Designing a minibinder against HpaR

The site on HpaR, the homoprotocatechuate degradation operon regulator from Alphaproteobacteria, posed a problem of mixed chemistry. Prolines, alanines and larger aliphatic side chains lay among hydroxyl groups and positive charges, so a binder had to cover nonpolar surface without depriving the polar groups of partners.

Target sequence: MKSYERALPIALLRAREATLRPFRRELEKIGLTVQQWRVIRVLAEGEPVSATELADLCVLMPPSLSRILKALTERGLIERVANKDARRRMVRITPAGCAKYRAMAGEAAEIYARIEAAFGADRMEALLDLLTDLRKSVEAAEI

Starting binder, 63 residues with three helices: PSLEELEREYRELEQFFIDLFDYAPKDMSDEEFSREFDRFEREFEEFLRKHGLEELIPELFNN

Here is the predicted structure of the unmutated complex.
Amino acid sequence: MKSYERALPIALLRAREATLRPFRRELEKIGLTVQQWRVIRVLAEGEPVSATELADLCVLMPPSLSRILKALTERGLIERVANKDARRRMVRITPAGCAKYRAMAGEAAEIYARIEAAFGADRMEALLDLLTDLRKSVEAAEI
Amino acid sequence: PSLEELEREYRELEQFFIDLFDYAPKDMSDEEFSREFDRFEREFEEFLRKHGLEELIPELFNN
Repeated sequence: MKSYERALPIALLRAREATLRPFRRELEKIGLTVQQWRVIRVLAEGEPVSATELADLCVLMPPSLSRILKALTERGLIERVANKDARRRMVRITPAGCAKYRAMAGEAAEIYARIEAAFGADRMEALLDLLTDLRKSVEAAEI
Repeated sequence: PSLEELEREYRELEQFFIDLFDYAPKDMSDEEFSREFDRFEREFEEFLRKHGLEELIPELFNN
């Protein structure tokens, strides 16, 4: 068994917190949490999706997403819309939500660039590939 | 409580979420939706407490 700080879940947690700190600082200036930003980003960069699909894409548990949807809807940043066949509701970003996205997107890109500069662009791509491979391997092994 | 019971109750709450957010009747009023939303939150919180997971409540509900 590896030492505590070399335990995979602990190592991932520490890296996550270190990389999120600058994003959290910038998001606070525009009144968003990191989890709210994940919702805004997915909707701004993609098509309308159901709340169930959104929970999966954002890696959020149902109660967390439900509160985020309520909060963002009350602020006019997202809206629920009927599917064409009216059987399933979708979530869509509003023009005000798009404005929030644009206000943050430049800062987010700059933060990513600074992290890449500090760590190494090629090393970052290799790390991202390994993280994807790790997730897929664990899921395929059905551990 | 067993892991099977925990998983079953979670799936019931997951279905509640799906029914409310993806498939709510189009004639459901905003007031009715708000009441169902509050019930979903209470039932999820009760589920967490029942299974000794109350430490997750702040993380899941403060976002």

All structures and binding changes described here were predicted by computation, not observed in experiments. Each mutant was made from and compared with the parent sequence, meaning the best design up to that point.

1. Modeling suggested that, upon F61->Y, the binder lost affinity for the target. In helix 3, binder F61 had rested against target P63 and R67, with a backbone hydrogen bond to R67. The mutant could not be placed reliably, so its contacts offered no explanation. The added hydroxyl may have been costly to bury.

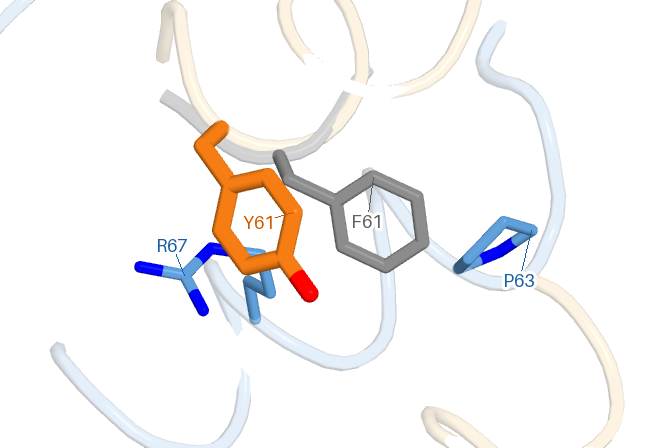
F61->Y beside target P63 and R67, with the old side chain in gray, the new one in orange and target residues in blue. Dashes in these pictures mark polar contacts in a single prediction; only those that persist from model to model count as bonds in the text.

2. When F37->N was evaluated, the binder was predicted to bind far more strongly than the parent sequence. In helix 2, binder F37 had lain against target S66, R67 and K70. The asparagine instead formed a hydrogen bond to target S66, and binder E41 gained one to the same serine. A small amide probably suited this polar patch better than an aromatic ring. This mutant became the parent sequence.

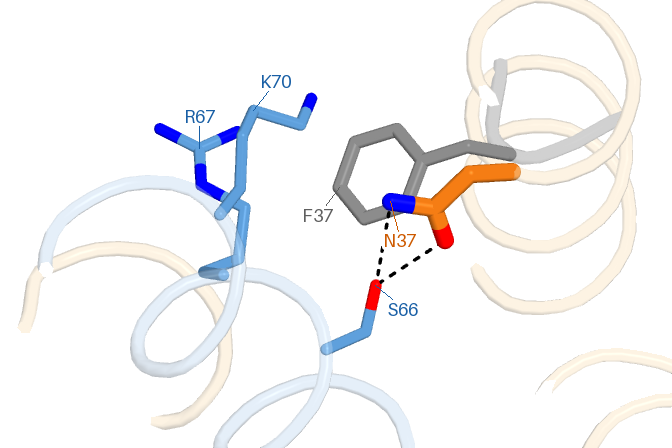
F37->N with target S66, R67 and K70.

3. Introducing H51->F left predicted binding about steady. Neither side chain at this helix 2 position kept up contact with the target, which probably explained the indifference. The edit was not kept.

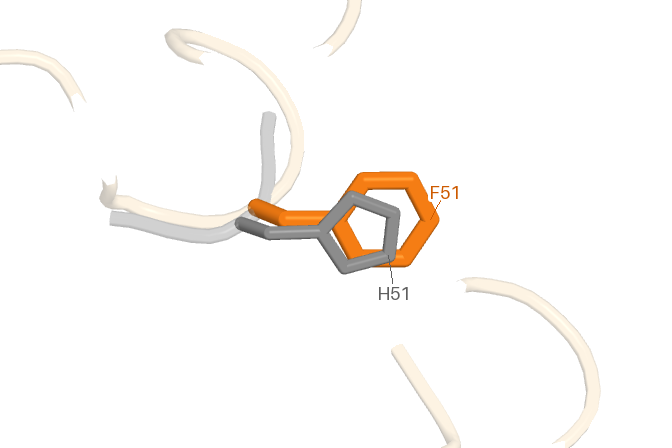
H51->F, with no target residue near enough to draw.

4. E12->Q/H51->F yielded a binder expected to grip the target about as firmly as the parent sequence. Binder position 12, in helix 1, had no lasting target contact as either acid or amide, and position 51 again had none. Neither edit was carried forward.

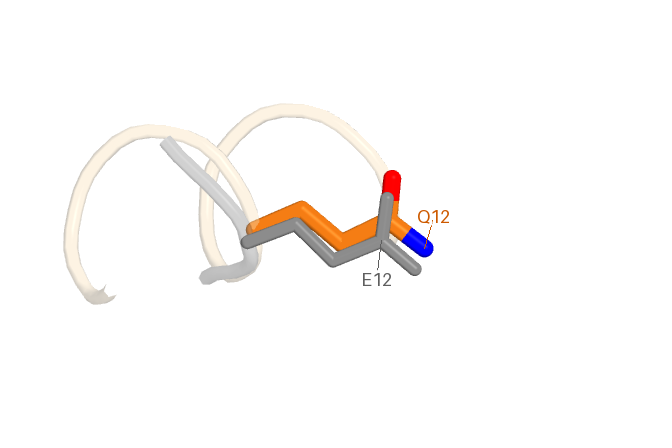
E12->Q, with no target residue close enough to show.

5. After F21->V/K26->D, the binder was predicted to bind far more loosely. In helix 1, binder F21 had covered target A51, S66 and L69, whereas the shorter valine reached only A51 and L69. Binder K26, in the following loop, had only grazed the target, while the aspartate formed a hydrogen bond to the backbone of target N83 and a salt bridge to R89. Elsewhere, binder F17 lost target A51, and binder E41 lost its hydrogen bond to target S66. These losses may have outweighed the gains, although neither edit was tested alone. The parent sequence stayed.

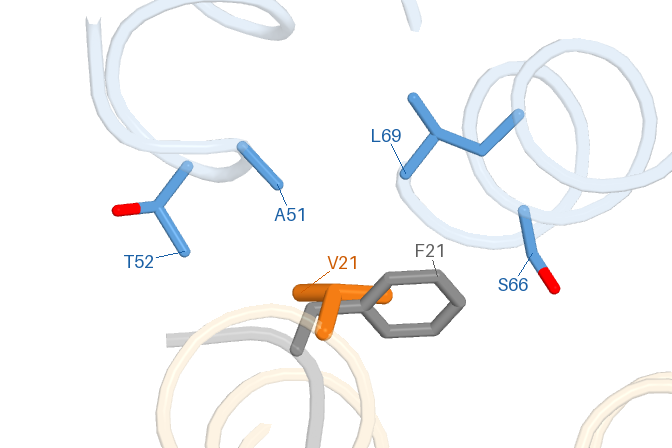
F21->V with target A51, T52, S66 and L69.

6. Modeling indicated that F17->S/N63->H cost the binder affinity. In helix 1, binder F17 had nestled against target A51, P62, L65 and S66, but serine only brushed T52 and P62. At the binder's C-terminus, histidine preserved the hydrogen bonds from N63 to target Q35 and S64, though not the backbone bond to Q36. Removal of the aromatic ring was a plausible cause, but the pairing left that unproven. Both edits were dropped.

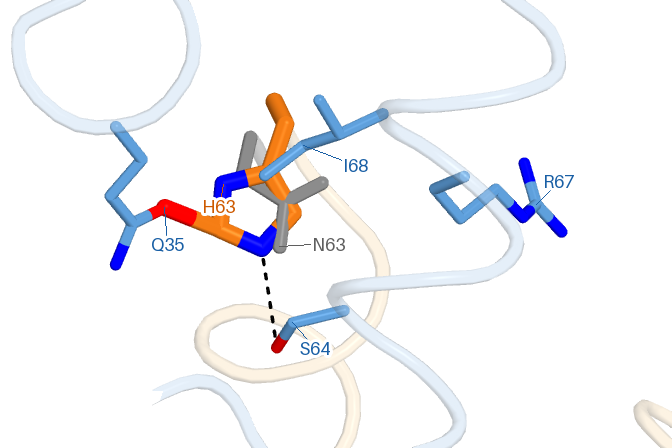
N63->H with target Q35, S64, R67 and I68.

7. On evaluation, Y23->T/K26->Y gave weaker computed binding than the parent sequence. In the binder's first loop, Y23 had lain along target R87 and R88 and hydrogen-bonded to R88, while threonine scarcely reached R87. Binder Y26 found a contact with target A82. Tyrosine offers arginine both a flat face and a hydroxyl, and the new contact perhaps failed to replace those. The mutant was set aside.

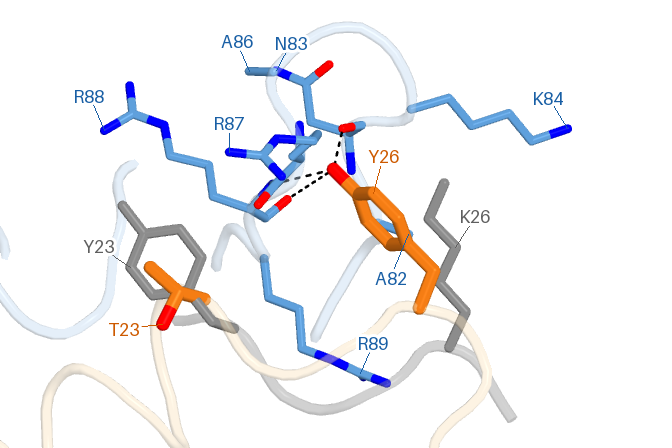
Y23->T/K26->Y with target A82, N83, K84 and A86 through R89.

8. I18->E/L60->F produced a binder predicted to hold the target less firmly. In helix 1, binder I18 had only skimmed target T52, and glutamate made fuller contact with it. In helix 3, phenylalanine kept the contacts of binder L60 with target M61 and P63 but lost the backbone hydrogen bond to S64. Either a partly buried charge or a backbone shifted by the bulkier ring could have been responsible. Neither edit was kept.

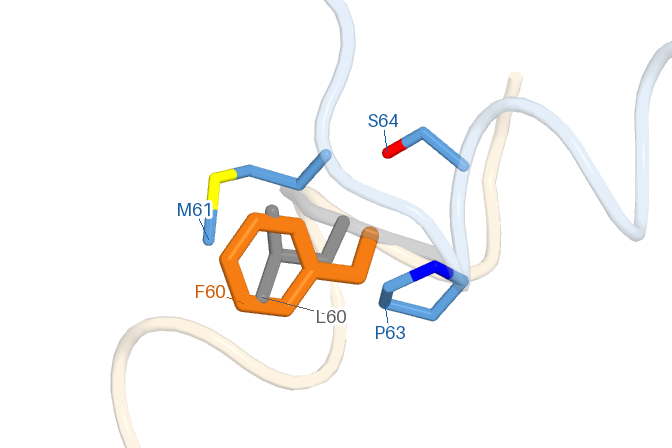
L60->F with target M61, P63 and S64.

9. After D22->K, modeled binding was far looser. At the end of helix 1, binder D22 had hydrogen-bonded to the backbones of target A51, T52 and R89 and to the T52 side chain, and had formed a salt bridge with R88. The mutant's placement was too uncertain to interpret. Lysine cannot accept hydrogen bonds as a carboxylate does, however, and its charge would probably have repelled the target's arginines. D22 was retained.

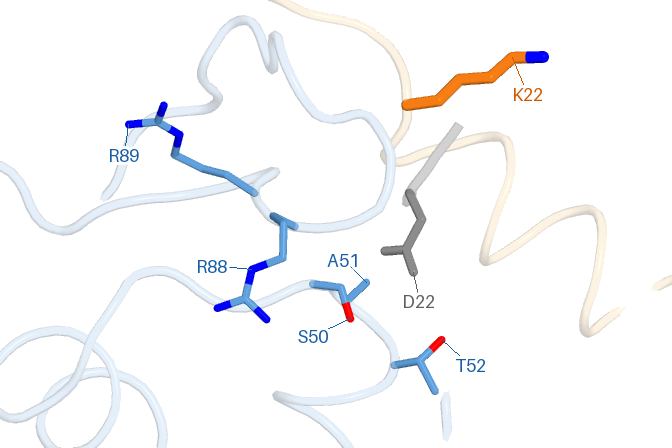
D22->K with target S50, A51, T52, R88 and R89.

10. Modeling suggested that, with E12->Q alone, the binder roughly retained its affinity. The position again stayed out of steady contact, and an added contact between binder N63 and target Q35 brought no evident benefit. The parent sequence was unchanged.

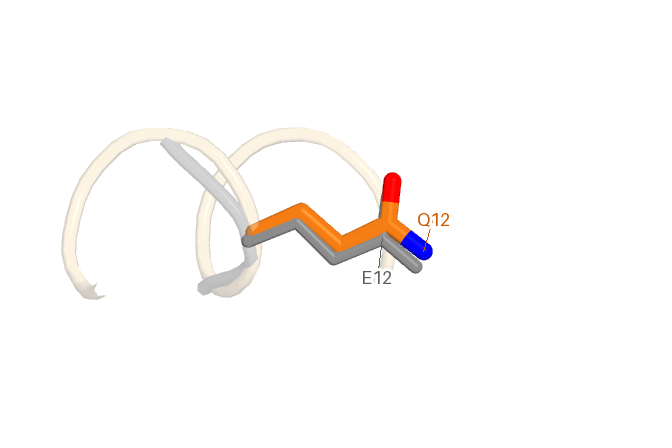
E12->Q, with no target residue within drawing range.

11. Evaluating L60->R gave a binder predicted to bind far more weakly than the parent sequence. Arginine gave up the leucine's contacts with target M61, P63 and S64 and merely grazed R67. The binder shifted, and although its F44 and P58 picked up contacts, its Y10 and F61 lost their packing. A long, charged side chain apparently suited the nonpolar methionine and proline surface poorly. The edit was discarded.

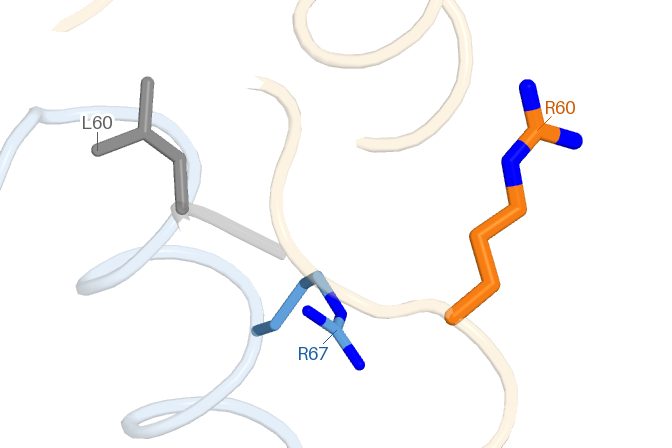
L60->R with target R67, the old binder superimposed on the new pose.

12. With D38->E introduced, expected binding held about steady. In helix 2, binder D38 had formed a salt bridge with target K70, while glutamate made no persistent contact. That bridge seemed to contribute little, perhaps because binder E41 also paired with target K70. The parent sequence kept its aspartate.

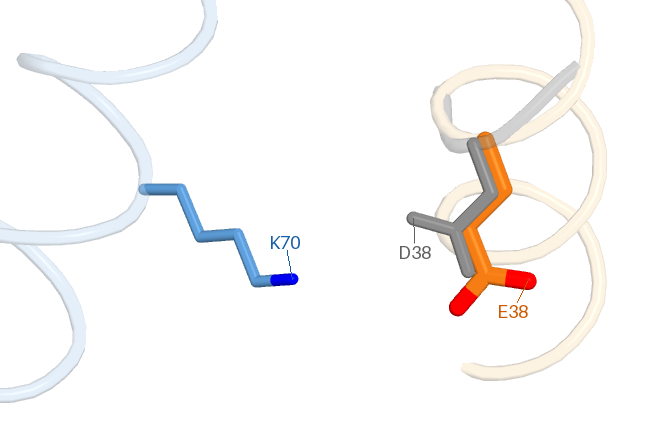
D38->E with target K70.

13. D22->Y/N63->Y yielded a binder computed to grip the target far less firmly. Both original residues had been compact hydrogen-bonding partners, binder D22 around target A51 and T52, and binder N63 at target Q35 and S64. No dependable arrangement emerged for the mutant. Losing the carboxylate would fit the outcome of mutant 9, but the two edits could not be separated. Both were dropped.

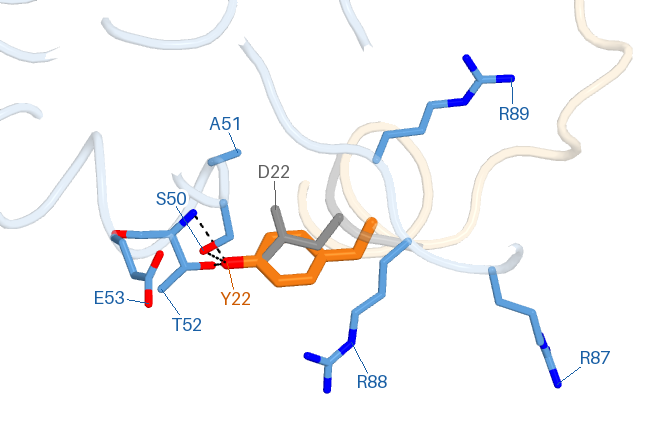
D22->Y with target S50 through E53 and R87 through R89.

14. After K26->D/N63->F, the binder was expected to bind more loosely. Binder D26 again formed a salt bridge with target R89. Binder F63 leaned on target Q35, S64 and I68 but made none of the asparagine's hydrogen bonds. Their loss may have mattered, although a cost from the loop edit could not be excluded. The parent sequence stood.

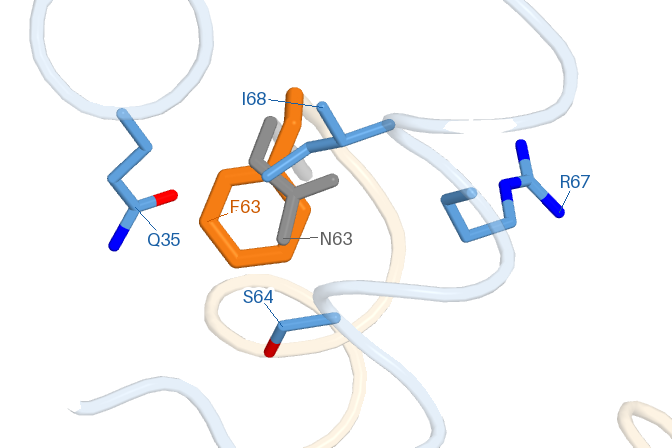
N63->F with target Q35, S64, R67 and I68.

15. Modeling pointed to a large loss of affinity upon E41->Y/N63->D. In helix 2, binder E41 had hydrogen-bonded to target S66 and formed salt bridges with R67 and K70, whereas tyrosine simply lay against P63 and R67. In the altered pose, binder D63 left the asparagine's partners for salt bridges with target R16 and R24, and binder Y10 lost target M61. New polar contacts from binder N37 and D38 apparently did not compensate. Either edit could have driven the loss, and neither was kept.

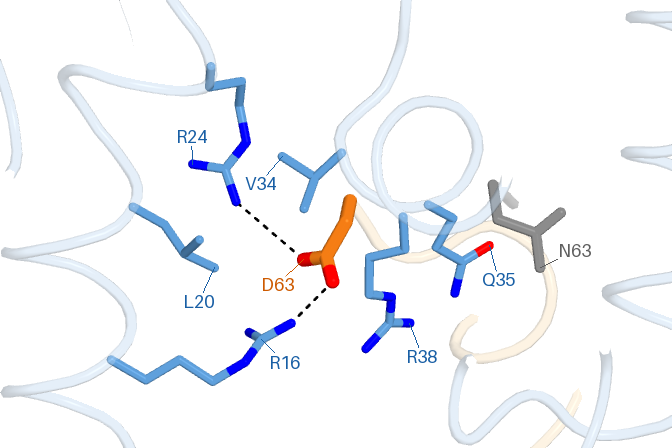
N63->D with target R16, L20, R24, V34, Q35 and R38, the old binder superimposed on the new pose.

16. When E12->Q/I18->F was evaluated, the binder was predicted to bind more strongly than the parent sequence. Where binder I18 had hardly reached target T52, phenylalanine spread over A51, T52, A55 and P62, although binder F17 lost target A51 and binder F21 lost target S66. Binder Q12 made no steady contact and had been neutral alone, so the gain probably came from the ring covering this largely nonpolar patch. Both edits entered the parent sequence.

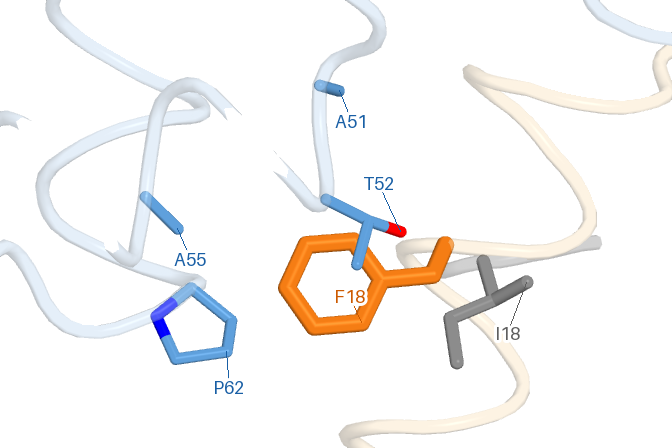
I18->F with target A51, T52, A55 and P62.

17. Introducing Y23->D/K26->Y led to looser predicted binding. Binder D23 traded the tyrosine's packing against target R87 and R88, and its hydrogen bond, for a salt bridge to R88. Binder Y26, replacing a lysine that had only brushed target R89, touched K84 and hydrogen-bonded to the A86 backbone. Charge pairing may have been a poor substitute for the ring, but mutant 7 also carried K26->Y, so that edit remained a possible cause. Neither edit was kept.

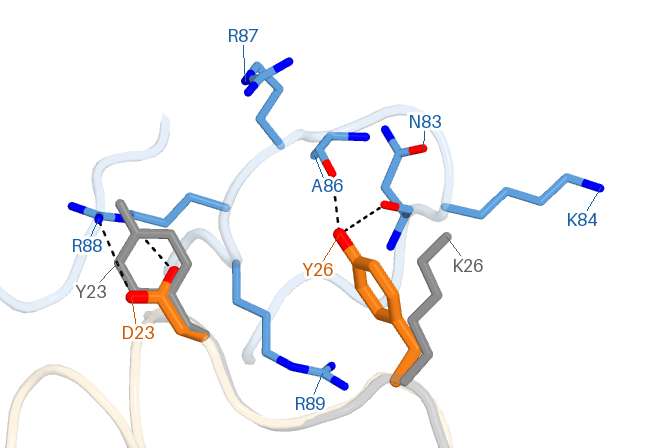
Y23->D/K26->Y with target N83, K84 and A86 through R89.

The best design overall carried E12->Q/I18->F/F37->N and was predicted to bind far more strongly than the starting binder, with a confidently modeled interface.

Final sequence: PSLEELEREYRQLEQFFFDLFDYAPKDMSDEEFSRENDRFEREFEEFLRKHGLEELIPELFNN

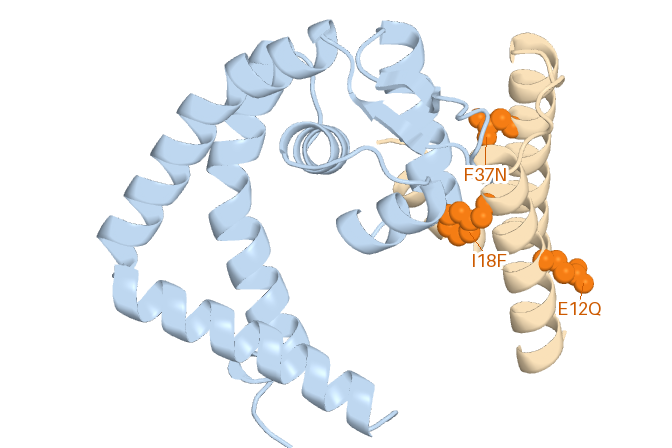
The final complex, with the target in pale blue, the binder in pale orange and the side chains changed by E12->Q/I18->F/F37->N as orange spheres.

The predictions favored hydrophobic side chains over the target's nonpolar patches. Binder F17, F18 and F21 covered the surface around target A51, P62 and L69, while binder Y10, F40, F44, L60 and F61 gathered around target M61 and P63. Arginine at binder position 60 and tyrosine at 61 were each disfavored, as were paired edits that shrank binder position 17 or 21.

At the polar patches, the predictions favored well-matched hydrogen-bonding groups: a small amide at binder position 37 for target S66, an aspartate at 22 for target A51 and T52, and probably a glutamate at 41 for target S66, R67 and K70. Binder Y23 and N63 also seemed worth keeping, although, like E41, they were changed only in pairs. The clearest things to avoid here were phenylalanine at binder position 37 and lysine at 22. Edits away from the interface, at binder positions 12 and 51, made little difference, and a new salt bridge was no guarantee of tighter predicted binding.